Fitting a helical minibinder to a MaoC family dehydratase

This site posed a problem of mixed chemistry: a binder had to cover nonpolar side chains and exposed backbone along the target's strands while accommodating the acidic and basic groups around them. The target was a MaoC family dehydratase from an Alphaproteobacteria bacterium, and the binder was an 80-residue minibinder that met it with its second and third helices. All structures and outcomes here came from a computational model and remain unverified predictions.

Target sequence: MSILHFEDFTVGRVFPCGPYTVSKDEIFEFAREFDPQPHHLDEEAASKSMLKGLSASGWHVCAIAMRMIADDILNKAASRGGVGTHDVRWIKPVRPGDTLRLEVEVSETSEPRSKPEFGFVTIQIRMFNAHEQVAQLSMIPIIAKRGSA

Starting binder: SFEEEARRIFESAERQGEEILRTAGSALEASDRISALYLSLKAQLRAAAGDNDELYASAEERAWEFLKRQQQEIEELERQ

Computed backbone of the complex, before any changes:
Amino acid sequence: MSILHFEDFTVGRVFPCGPYTVSKDEIFEFAREFDPQPHHLDEEAASKSMLKGLSASGWHVCAIAMRMIADDILNKAASRGGVGTHDVRWIKPVRPGDTLRLEVEVSETSEPRSKPEFGFVTIQIRMFNAHEQVAQLSMIPIIAKRGSA
Amino acid sequence: SFEEEARRIFESAERQGEEILRTAGSALEASDRISALYLSLKAQLRAAAGDNDELYASAEERAWEFLKRQQQEIEELERQ
């Protein structure tokens, strides 16, 4: 199976990623390690919070997006890392049991003059549960061109 | 009704997807044309649902599933 290279990421191309089902246990595990706020660790505290119930850390939501993108796009591509992520918006809470999916659209590409073997691919990431969009963010993977090492 | 209109929209998308897979000269061409079809499908479903976000959300999930199936088909053809 051939892998994707920079030239395969044309502006307007859309990749579906997922699905991914979020468990209560992983919400607790991530929060204990990386975001130990009560509304991510304790159902009673969460029910009294502005989130009105247990929800995943926003950073956990980003990690889930990255997992889906790795599985469905970047591990099938000549990926060489990334420049950054930006415009992260957490729109709705992500709850235990939610099944998440992504719509990933290539919005821009560029070719740095100093590194002709690579290109930069800007992707717009929209994350949905069964009902609505729950998050959005953008990323800039670095992808090798065909014929480069 | 929305259901009848959505059914016709999805039936048309299925036929167009089959045509793209049959006639595209490369996996890249197929992927680009399927992406455009998907965006058109969403626009048609949005128009059919009007301001009813609940109707649109359910149909939009099915459009995403359509895109997923088409992209998987392209990947299978590339293996040949």

Each variant was built on the template, meaning the best design up to that point, and compared with it. Substitutions always refer to the binder.

The first was Y38F, in helix 2, where the tyrosine rested against the target's V14 and E103 and hydrogen-bonded to E103. The variant looked like a better binder in the model and became the template. Phenylalanine kept the packing and gave up the hydrogen bond, suggesting that the ring was the useful part and that the hydroxyl did not repay the cost of leaving water.

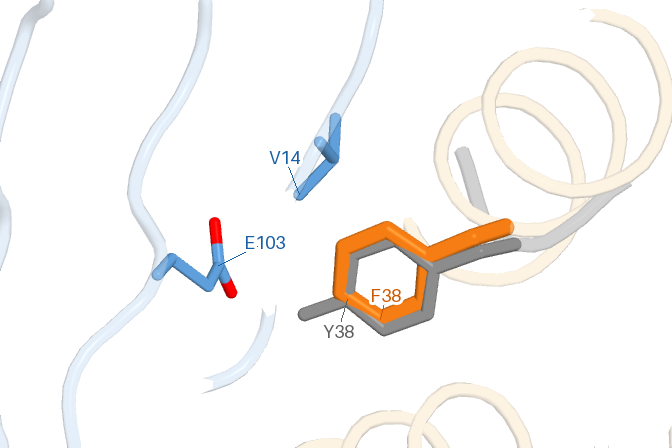
Y38F beside target V14 and E103, with the old side chain gray, the new one orange and target residues blue. These views use one predicted model apiece and draw its polar contacts as dashes; some don't hold up in repeat predictions, and the text doesn't count them.

K42E reversed a charge one turn along. The lysine lay against target E103 and formed a salt bridge with it, although the target's positive R126 was also close. Predicted binding deteriorated sharply, and the model could no longer place the binder reliably. Facing E103 with another acid probably cost more than any attraction to R126 could return.

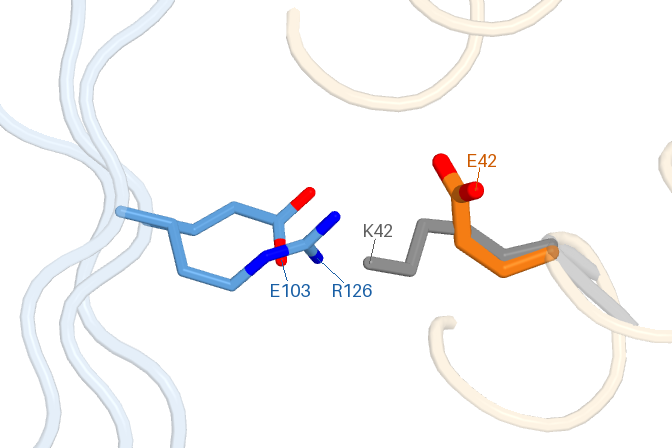
K42E with target E103 and R126.

K68G, in helix 3, replaced a lysine that touched target P16, hydrogen-bonded to the G18 backbone and paired with D72. The modelled hold on the target became much looser, with no dependable binding mode. Glycine could supply none of those interactions and also tends to destabilize helices, so either effect may have contributed.

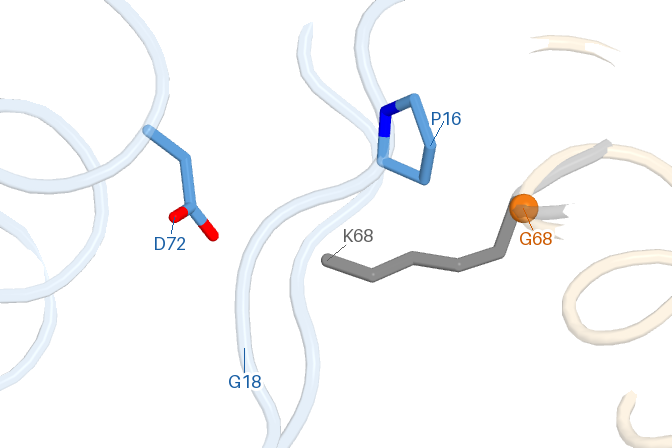
K68G with target P16, G18 and D72.

S35A removed the hydroxyl from a helix 2 serine that nestled against target R13 and V14 and hydrogen-bonded to the V14 backbone. With alanine installed, the binder was predicted to be far inferior, and its position on the target became uncertain. So small a change pointed to the hydrogen bond, since a covered backbone group is costly to leave without a partner.

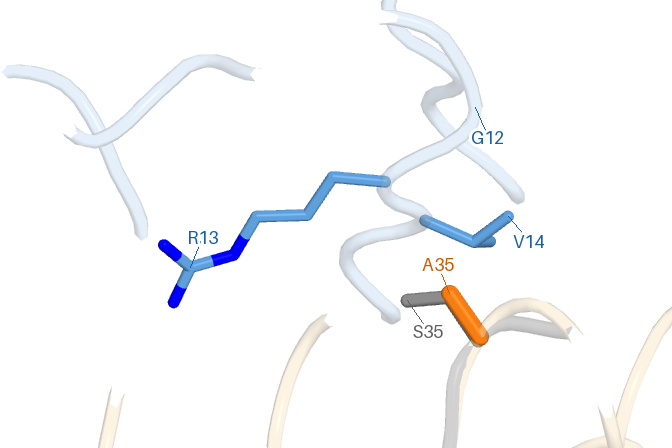
S35A with target G12, R13 and V14.

E75K altered a helix 3 glutamate that only grazed target K76 in this template. Binding was expected to decrease greatly, and no convincing complex emerged. Losing an acid near K76 and adding a like charge was a plausible cause, though the faint original contact did not explain the size of the drop.

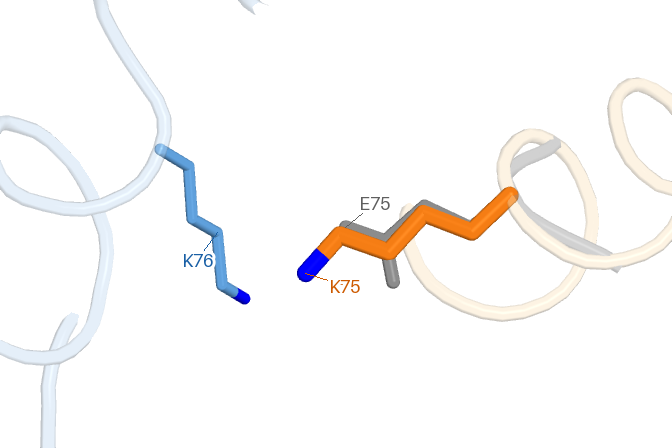
E75K with target K76.

L39R exchanged a helix 2 leucine that leaned on target V14. This variant looked like a better binder in the prediction and was carried forward. The arginine lay against target G12 and hydrogen-bonded to its backbone. A long side chain with a polar tip apparently gained more from that exposed backbone than leucine had from V14.

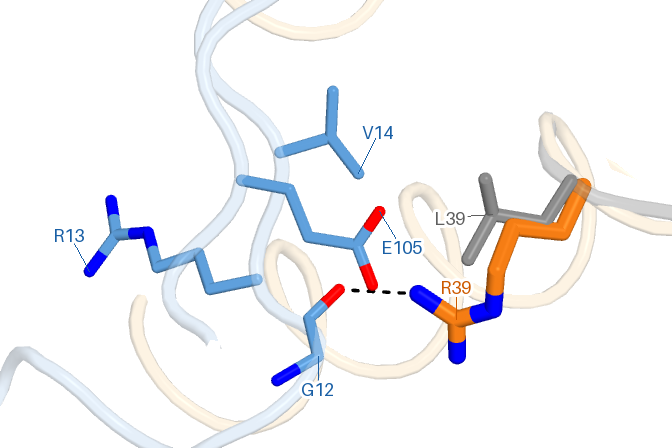
L39R with target G12, R13, V14 and E105.

E75L returned to the glutamate that brushed target K76, this time with a neutral side chain. Binding probably deteriorated a great deal, according to the model, and the leucine found no lasting partner. Since both lysine and leucine fared badly, the negative charge itself may have mattered, perhaps through longer-range attraction.

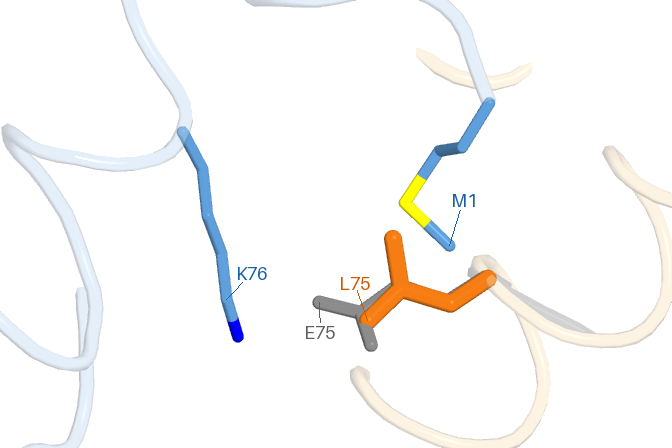
E75L with target M1 and K76.

L67K changed a helix 3 leucine that covered target V14 and P16. The predicted hold was far looser, and the binder had no well-defined placement. The likely reason was that lysine brought a charge onto a nonpolar patch, where it would shed water without compensation.

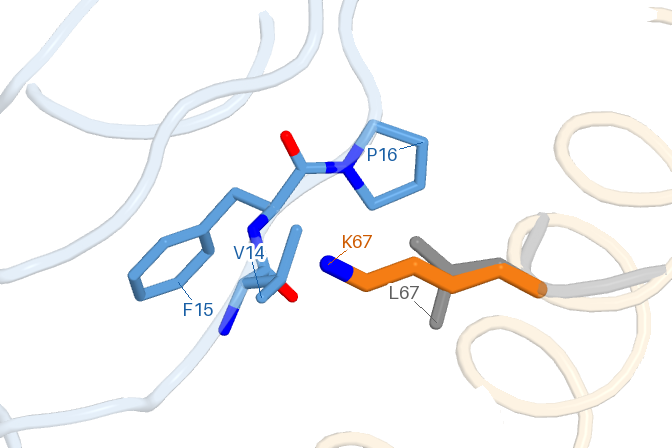
L67K with target V14, F15 and P16.

W64L replaced the helix 3 tryptophan that spread across target P16, C17, G18 and R101 and hydrogen-bonded to the L102 backbone. With leucine there, the model gave a greatly inferior binder and no trustworthy arrangement of the pair. Leucine preserved hydrophobicity but lacked both the broad ring and its NH donor, and the variant could not separate those losses.

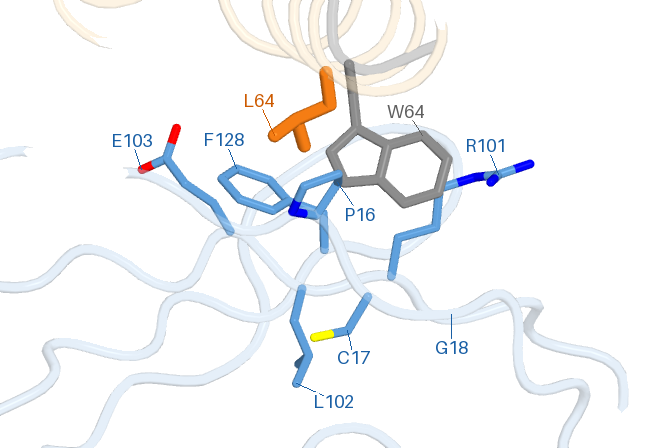
W64L with target P16, C17, G18, R101, L102, E103 and F128.

S35F put a large ring in place of the serine that touched target R13 and bonded to the V14 backbone. Binding was expected to fall far below that of the template, and the docking became unreliable. Like alanine, phenylalanine lacked the hydroxyl, which supported the hydrogen-bond explanation, and its bulk may have added crowding.

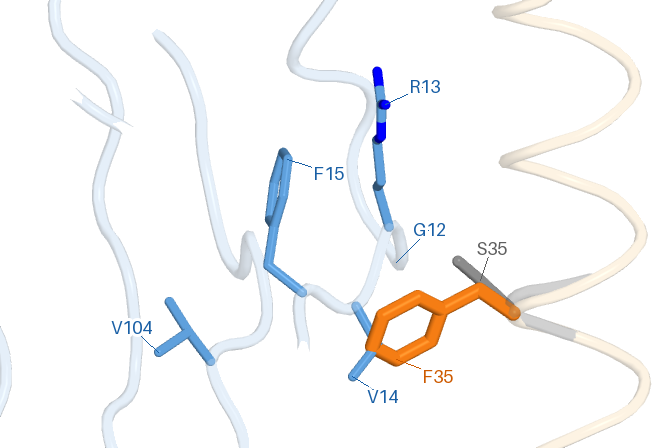
S35F with target G12, R13, V14, F15 and V104.

F38M swapped the ring resting on target V14 and E103 for a flexible chain. It looked like a much worse binder in the model, which settled on no credible complex. Methionine was similarly nonpolar, so the flat, rigid shape shared by tyrosine and phenylalanine seemed to be what counted.

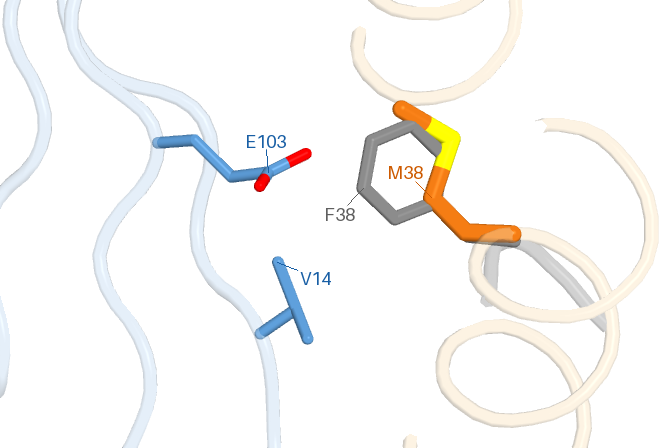
F38M with target V14 and E103.

E61L changed a helix 3 glutamate that lay against target R101 without forming a salt bridge. Predicted binding improved, and this became the template. Leucine kept the contact with R101, while farther along the helix the binder's E75 gained a salt bridge to target K76. Leucine may have suited the hydrocarbon stretch of the arginine better, or steadied the helix.

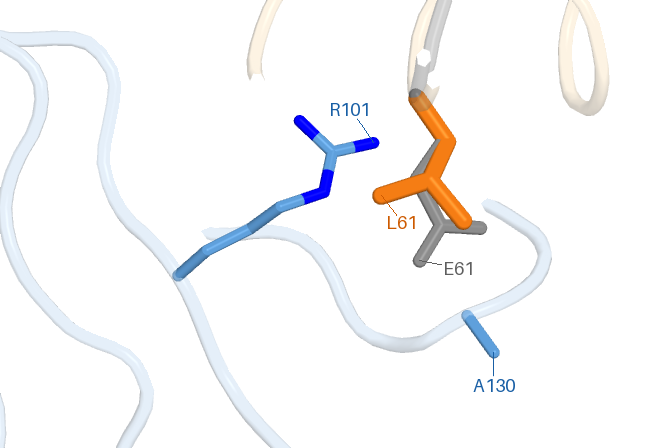
E61L with target R101 and A130.

E60D shortened the neighboring acid, whose only notable interaction in this template was an unfavorable proximity to target E103. The computed hold became tighter, and the substitution was kept. Aspartate remained near E103 but formed a salt bridge with target R101, a pairing that glutamate had made in the starting design and since lost. The shorter chain probably positioned the carboxylate better.

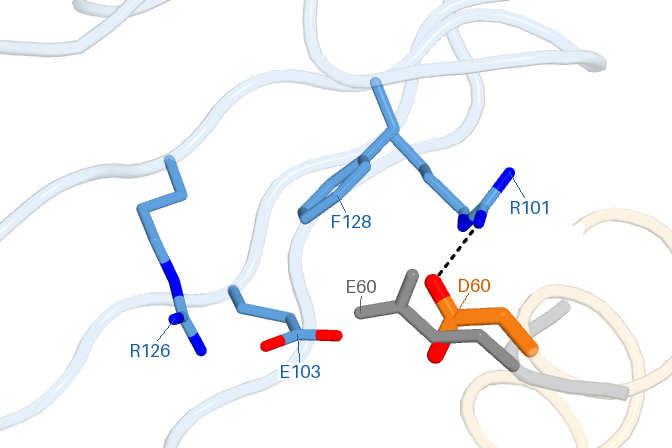
E60D with target R101, E103, R126 and F128.

R62F replaced a helix 3 arginine that had no persistent contact with the target. With phenylalanine installed, the binder was predicted to be inferior. The ring found no partner either, while binder D60 lost its bridge to target R101 and its proximity to E103, and binder E78 lost its hydrogen bond to target S2. The effect appeared indirect, perhaps a shift in how the helix sat.

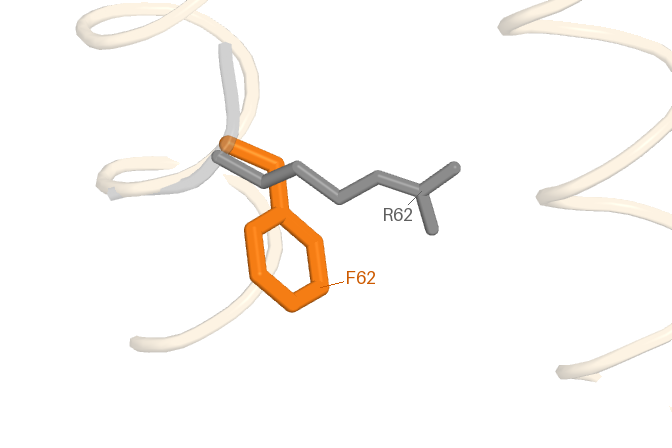
R62F, with no target residue near enough to be drawn.

Q71S trimmed a helix 3 glutamine that touched target P16. Binding was expected to stay about level, so the template kept glutamine. Serine still reached P16, suggesting that this contact did not need the longer side chain.

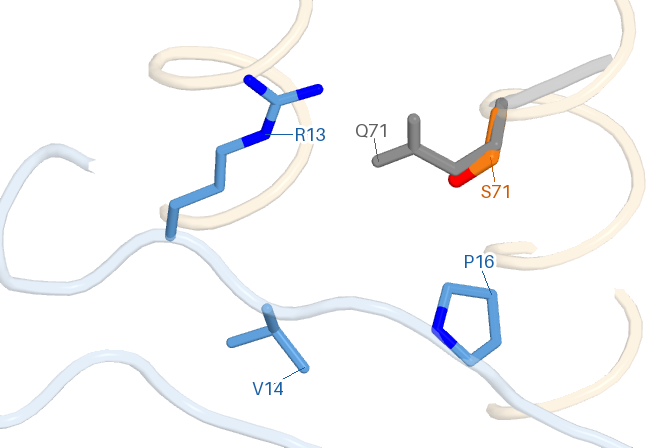
Q71S with target R13, V14 and P16.

E78D shortened an acid near the end of helix 3 that hydrogen-bonded to target S2. In the model it looked neither better nor worse, and it was not adopted. Aspartate preserved the bond, and binder R79 picked up contact with target M1. The target's N-terminal end seemed able to accommodate either length.

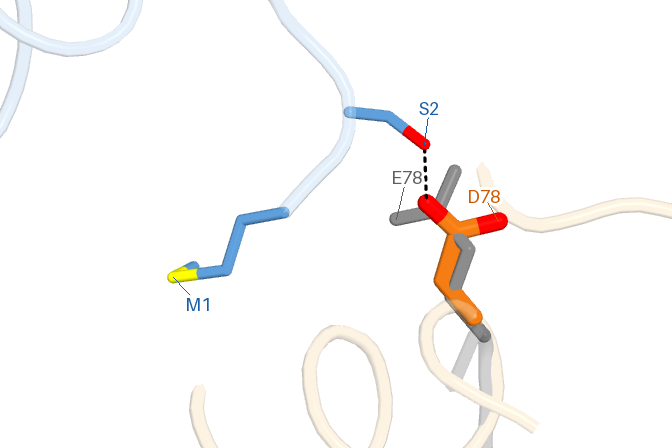
E78D with target M1 and S2.

F38V placed a small, branched side chain where the ring met target V14 and E103. Predicted binding deteriorated severely. Valine made no sustained contact, and binder K42 stopped packing against target E103. Together with the methionine result, this suggested that the position needed an aromatic ring, which may also have supported the lysine beside it.

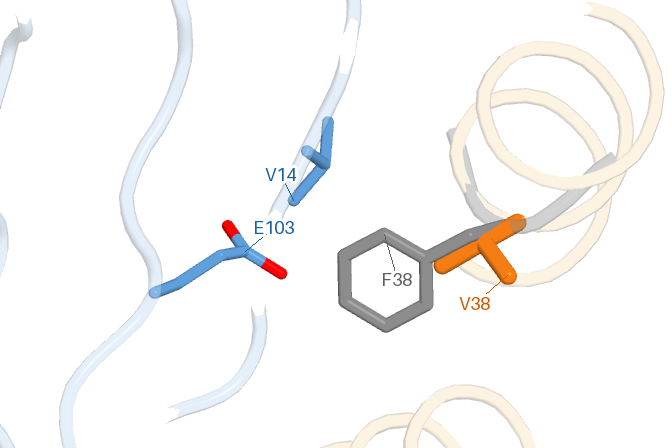
F38V with target V14 and E103.

The best design overall was Y38F+L39R+E61L+E60D. It was predicted to bind far better than the starting design, with a confidently modelled interface.

Final binder: SFEEEARRIFESAERQGEEILRTAGSALEASDRISALFRSLKAQLRAAAGDNDELYASADLRAWEFLKRQQQEIEELERQ

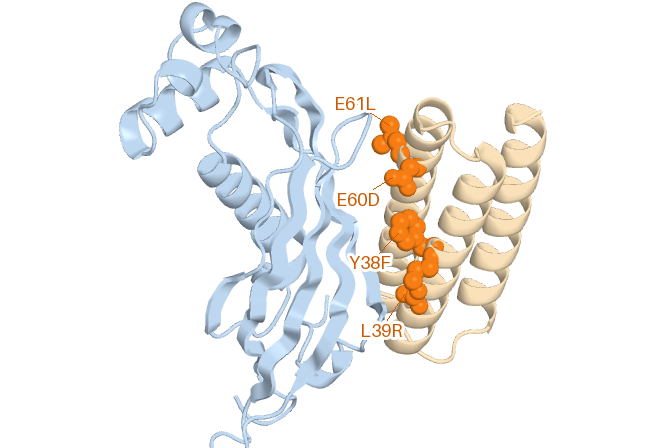
The final complex, with the target pale blue, the binder pale orange and side chains that differ from the start as orange spheres.

For this target, the predictions favored a nonpolar core over its V14 and P16, supplied by the binder's F38, W64 and L67, with aromatic rings at 38 and 64. They also favored hydrogen bonds to the target's backbone, from binder S35 to V14, R39 to G12, W64 to L102 and K68 to G18. Around that core they preferred matched charges, with binder K42 facing target E103, K68 facing D72, D60 facing R101 and an acid at 75 in the vicinity of K76. Leucine at binder position 61 suited the flank of target R101, while 71 and 78 tolerated the shorter polar residues tried. The changes to avoid were removing the hydroxyl at 35, losing either ring, putting a charge at 67, stripping the side chain at 68, giving up the native charge at 42 or 75, and introducing phenylalanine at 62, even though that position lay away from the interface.